Interviewer: The target is the transcriptional regulator TyrR from Enterobacteriaceae: MPDYDAATVAVGEDAMEGSLDDITSRFERSVLTLLYRSYPSTRKLAKRLGVSHTAIANKLREYGLSQKKGEE

The starting minibinder is: SDEETKAVIKLYRLVKAAGRKFKKMSPEERKKYKEKFRELLEKLRKEHPGIPPTFWGAFEVLVMNDKLLERFAEDDENN

Modelled complex:
């Protein structure tokens, strides 16, 4: 057990934990969390990422970054 | 910083586009794209030391796993 750094193992094993949906969602949540803190505008973020406003808004809500919980 | 945010946005868009293309690629074409992604990730990591290293590791895992890459790209292109 001490042979593995927990952070290194987490990238290899914990990143693969769960369904493909779970794994990609955890990764996308991390990306959007970083970007949304820099671009706290759903429309600006969607335009920069090349995806629809609806797609970004849904992802932000799903990942707990929602604007509708009294932050709009 | 603004440059760090632009780099992450560029990478996100490239990964999405690559995932859509992987369905049509031969194994050799996929290998070339993975090597290109690794080169891009290494370049961006060196250029943006303020971004946590675990972030770059997560991108590398995603790019190196064909099923994850395809799944990641699939959700947004049909919205």

Designer: Every structure and effect on binding here is computed, not measured.

Interviewer: Could T5D+F59L boost the binder's affinity?

Designer: Yes, binding is predicted to improve, making this the baseline. In binder helix 1, Asp5 keeps threonine's hydrogen bond to target Ser38 and adds contact with Leu35. In helix 3, the smaller Leu59 stays on target Phe27 but leaves Val31. The binder shifts, bringing its Val8 against target Val31, so the gain may reflect a better overall fit.

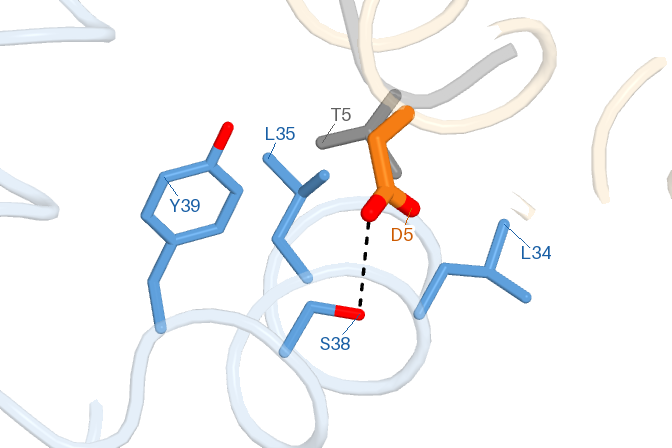
T5D near target Leu35, Ser38 and Tyr39, with the old side chain gray, the new one orange and target residues blue. Only one of the repeated predictions is pictured each time, with dashes for its possible hydrogen bonds; a bond that most other predictions lack is treated as absent in the text.

Interviewer: Does K6E+D76I undermine what the baseline does well?

Designer: No, it is predicted to build on it, and both are kept. Binder Lys6 has no steady partner, whereas Glu6 forms a salt bridge with target Arg48. In helix 4, Ile76 still touches target Val51 but removes a negative charge near Glu28. Either electrostatic change could help.

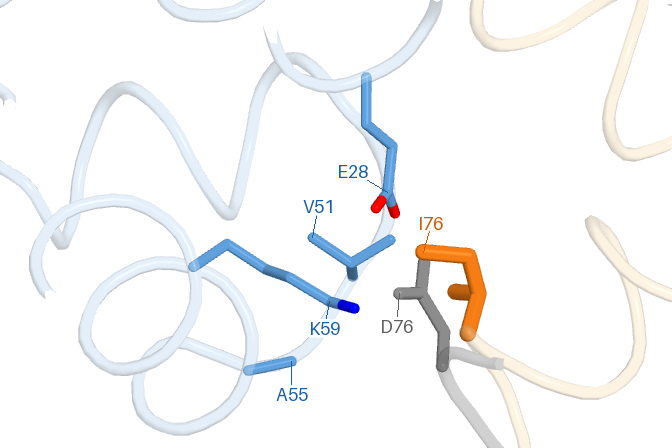
D76I near target Glu28 and Val51.

Interviewer: Would D5M+R71N hurt how this binder sticks?

Designer: Yes, it's predicted to hurt, so the baseline stands. Met5 loses the hydrogen bond to target Ser38. Asn71, shorter and uncharged, gives up arginine's salt bridges to target Glu17 and Asp21 and its packing against Leu20 and Thr24. Both losses may matter.

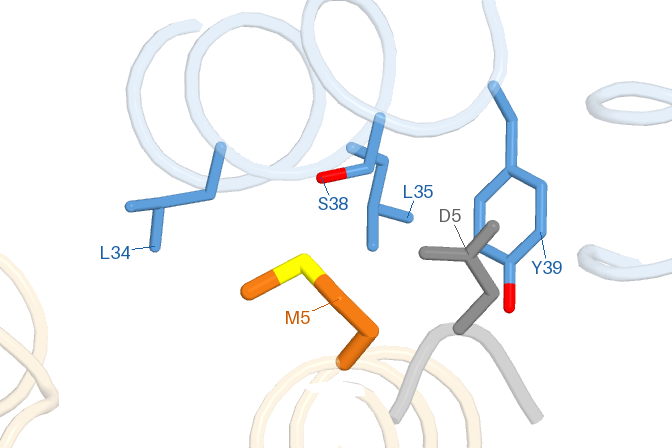
D5M near target Leu35, Ser38 and Tyr39.

Interviewer: Tell me whether V8R+K67E gains or loses affinity.

Designer: It loses a great deal of predicted affinity and is dropped. In the baseline, binder Val8 nestles against target Val31 and Leu35, and binder Lys67 touches target Met16. The variant cannot be placed reliably, but a long, charged arginine plausibly disrupts that hydrophobic patch.

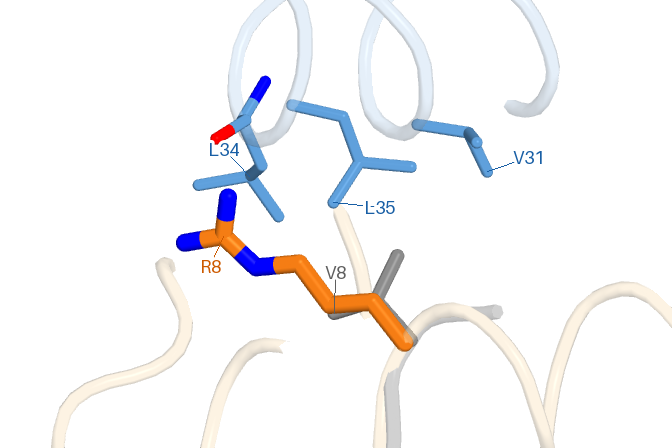
V8R laid onto the baseline pose, near target Val31, Leu34 and Leu35.

Interviewer: True or false: I9K+F55P strengthens binding.

Designer: False; predicted binding gets far weaker, and neither is kept. Binder Ile9 normally lies among target Leu35, Tyr39, Arg48 and Leu49, while binder Phe55 covers target Phe27, Val31 and Leu34. No trustworthy arrangement emerges for the variant. Burying lysine is probably costly, and proline may distort helix 3 as well as removing the ring.

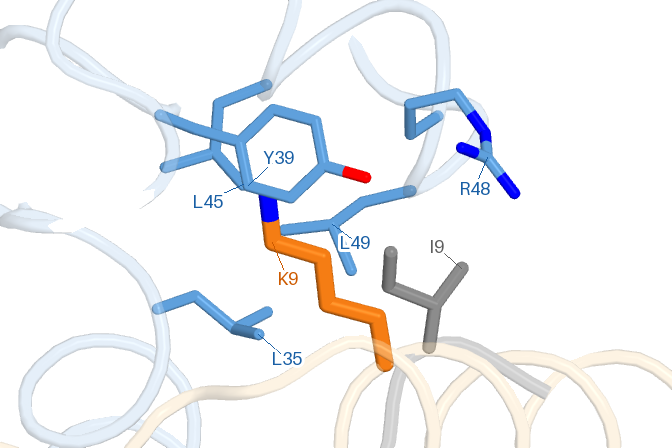
I9K laid onto the baseline pose, near target Leu35, Tyr39, Arg48 and Leu49.

Interviewer: Evaluate the effect of L68A on affinity.

Designer: Predicted affinity increases, and Ala68 joins the baseline. Leucine at this helix 4 position touches target Leu20, Ile23 and Thr24. Alanine reaches only Ile23, which binder Leu62 now meets too. Less bulk may let neighboring side chains settle closer.

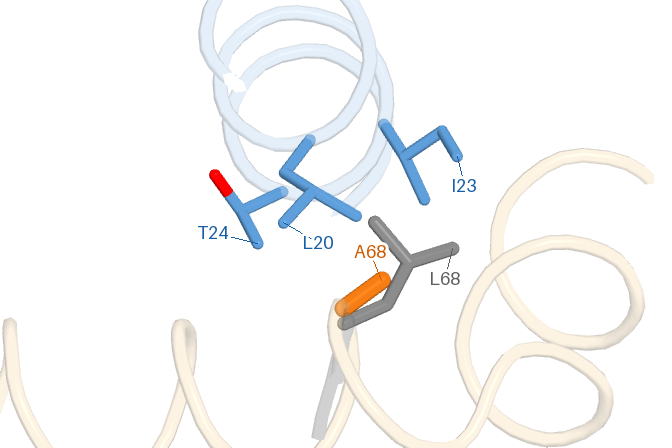
L68A near target Leu20, Ile23 and Thr24.

Interviewer: Could H48F+R71K boost binding?

Designer: No, predicted binding stays level, so the baseline holds. Binder loop position 48 has no lasting target contact either way. Lys71 keeps the salt bridge to target Glu17 but loses the one to Asp21, with no apparent net cost.

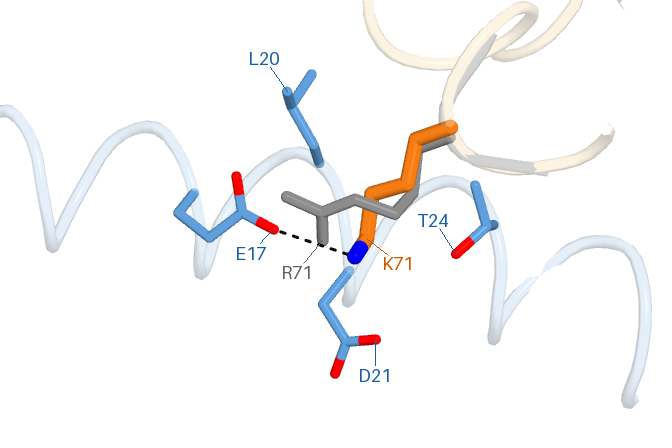
R71K near target Glu17, Leu20, Asp21 and Thr24.

Interviewer: Does V8I+N79Q undermine the baseline?

Designer: No, it keeps pace in the predictions, though it isn't adopted. The larger Ile8 adds contact with target Leu34. At the binder's tail, Gln79 trades a backbone hydrogen bond with target Ser52 for packing against Ala55. These effects may be small or may cancel.

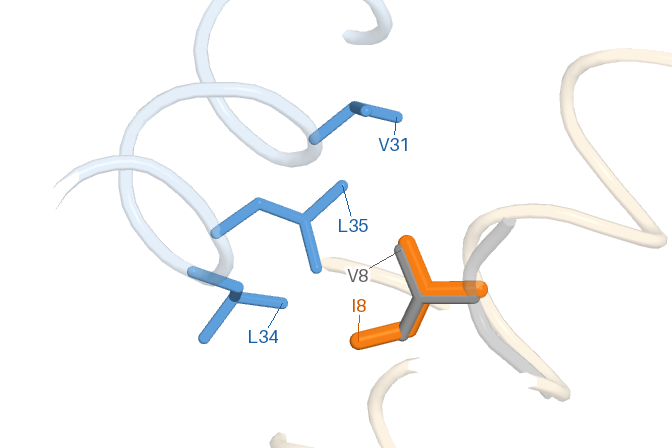
V8I near target Val31, Leu34 and Leu35.

Interviewer: Would R38K+K67R hurt binding?

Designer: No, no real effect is expected, and neither carries forward. Both substitutions preserve charge. Position 38, in binder helix 2, doesn't engage the target, and Arg67 rests on target Leu20 just as lysine does.

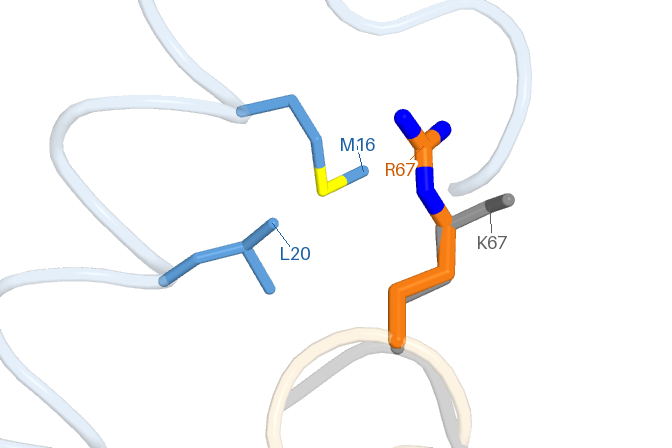
K67R near target Met16 and Leu20.

Interviewer: Tell me whether Y12F+F55K gains or loses affinity.

Designer: It loses predicted affinity and is set aside. Phe12 retains tyrosine's contacts with target Val31, Leu49 and Val51 and adds Phe27. Lys55, however, leaves target Phe27, Val31 and Leu34 and only grazes Ser30. Losing that hydrophobic cover is the likelier cause, though this step doesn't isolate it.

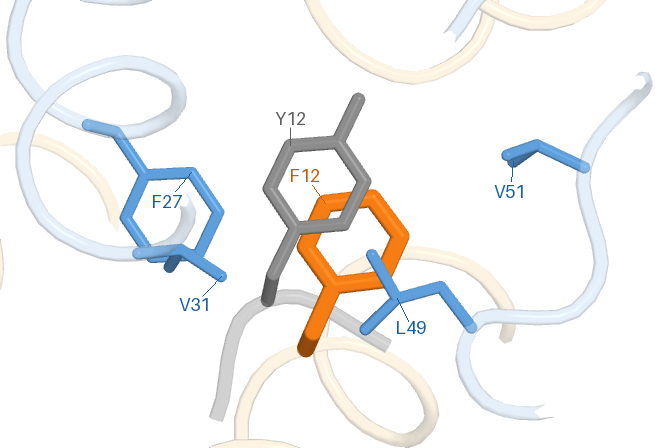
Y12F near target Phe27, Val31, Leu49 and Val51, with the old binder laid onto the new pose.

Interviewer: True or false: F55W strengthens binding.

Designer: False; modelled binding gets weaker, so Phe55 stays. Tryptophan keeps phenylalanine's partners and adds target Ser30, so the contacts don't explain the loss. The larger ring may simply fit less comfortably.

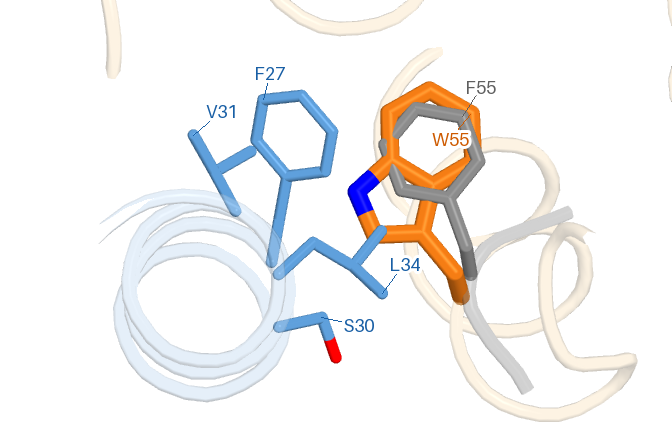
F55W near target Phe27, Ser30, Val31 and Leu34.

Interviewer: Evaluate the effect of L14M.

Designer: There is no discernible effect on predicted affinity, and the baseline is unchanged. Although position 14 is in binder helix 1, neither side chain makes steady contact with the target.

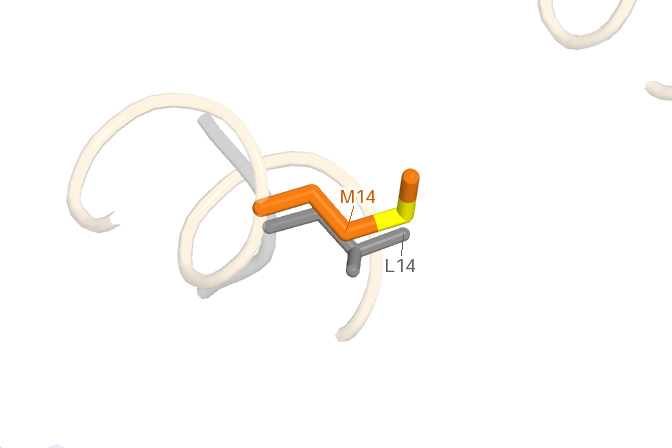
L14M, with no target residue close enough to be drawn.

Interviewer: Could D5Y+K16R boost affinity?

Designer: No, it is predicted to reduce binding and is discarded. Arg16 preserves lysine's hydrogen bond to the backbone of target Gly50. Tyr5 loses the bond to target Ser38, and binder Ile9 parts from target Tyr39. Both losses also occur in the Met5 variant, suggesting that position 5 suits a small polar residue.

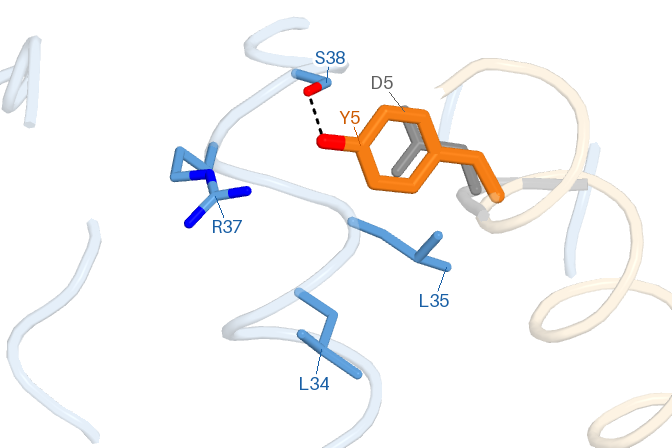
D5Y near target Leu35 and Ser38, with the old binder laid onto the new pose.

Interviewer: Does R71K+N79Q undermine what the baseline does well?

Designer: No, it builds on it in the predictions and becomes the baseline. Lys71 lies against target Leu20, Asp21 and Thr24 without arginine's salt bridges. Gln79 again swaps target Ser52 for Ala55, and binder Lys16 gains a hydrogen bond to the backbone of target Leu49. Each substitution appears in an earlier neutral pair, and the contacts don't clearly explain why this pairing helps.

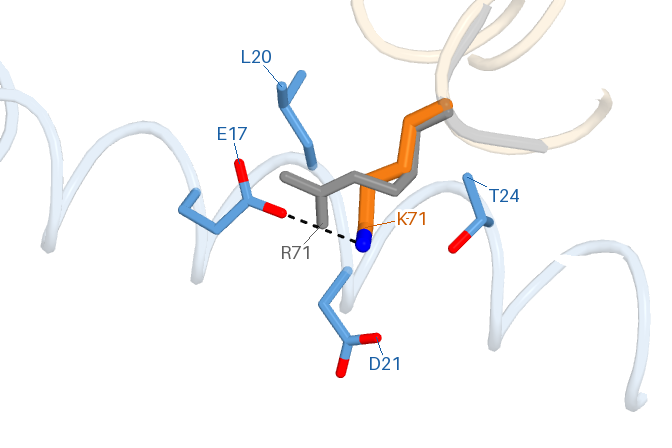
R71K beside target Glu17, Leu20, Asp21 and Thr24.

Interviewer: Would K16L+F72L hurt how it sticks?

Designer: No, the prediction shows no real effect, and the pair isn't kept. Leu16 gives up the hydrogen bonds to the backbone of target Leu49 and Gly50, so they seem dispensable here. In helix 4, Leu72 meets target Thr24, Phe27 and Glu28, as phenylalanine does.

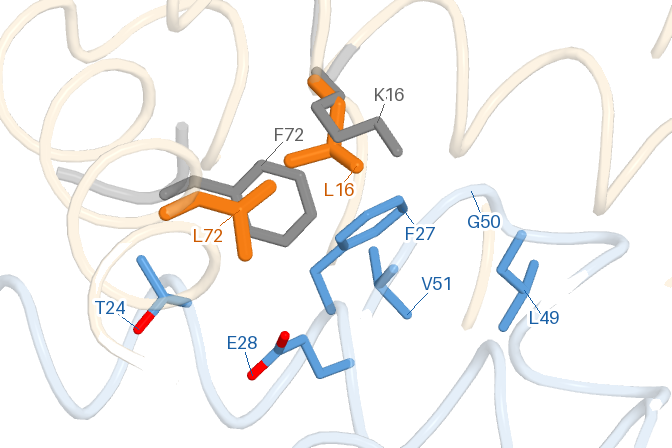
F72L and K16L near target Thr24, Phe27, Glu28, Leu49, Gly50 and Val51.

Interviewer: Tell me whether V8I+F72L gains or loses affinity.

Designer: It loses computed affinity, so the baseline stays. Ile8 again adds target Leu34, and Leu72 keeps phenylalanine's partners, leaving no obvious explanation. Each is tolerated in another pair, so perhaps two subtle shape changes together spoil the fit.

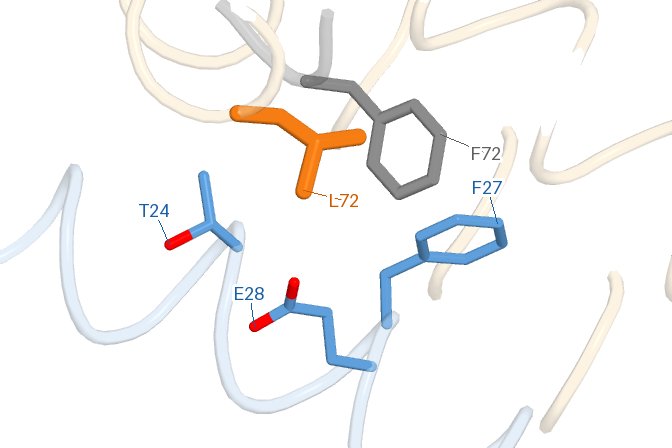
F72L near target Thr24, Phe27 and Glu28.

Interviewer: True or false: Y33M+V61P strengthens binding.

Designer: False; predicted binding is essentially unchanged, and neither is retained. Position 33, in binder helix 2, has no steady target partner. Pro61 only brushes target Ile23, where valine sits against it, and binder Phe55 loses target Val31. Proline can strain a helix, but seems tolerated here.

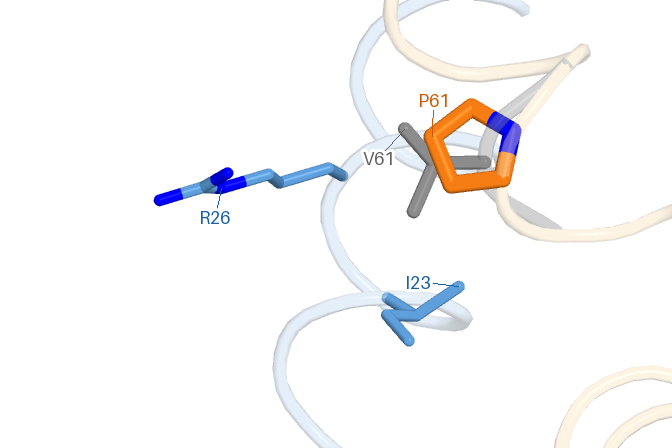
V61P near target Ile23 and Arg26.

Interviewer: Which design comes out best?

Designer: The one carrying T5D+K6E+F59L+L68A+R71K+D76I+N79Q, which has a confidently modelled interface and is predicted to bind far better than the start: SDEEDEAVIKLYRLVKAAGRKFKKMSPEERKKYKEKFRELLEKLRKEHPGIPPTFWGALEVLVMNDKALEKFAEDIENQ

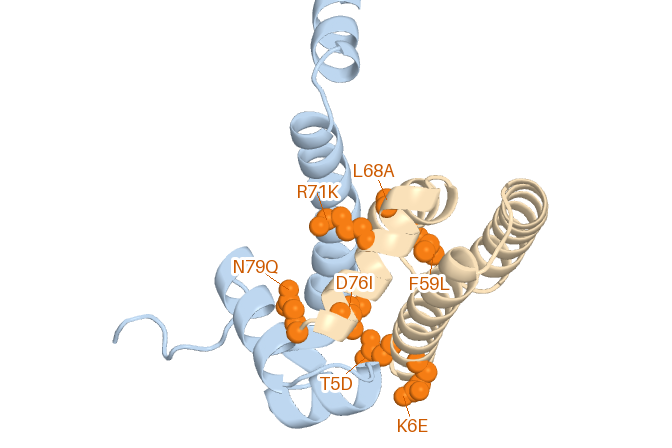
The final complex, with the target pale blue, the binder pale orange and side chains that differ from the start as orange spheres.

Interviewer: What does this target want from a binder?

Designer: The predictions favor a hydrophobic center, with binder Val8, Ile9, Tyr12 and Phe55 covering target Phe27, Val31, Leu34, Leu35 and Leu49. Binder Leu59, Leu62 and Phe72 also gather around target Phe27. More bulk isn't automatically useful: phenylalanine beats tryptophan at binder position 55, and alanine beats leucine at 68.

Around that center, they favor a small hydrogen-bonding residue at 5 for target Ser38, an acid at 6 for target Arg48, and a nonpolar residue at 76 near target Glu28 and Val51. A long, positive side chain suits 71, with lysine doing best alongside Gln79. These preferences come from paired substitutions, so individual credit is uncertain.

The paired steps also suggest avoiding charge at binder positions 8, 9 and 55, proline at 55, bulky residues at 5 and a short, neutral one at 71.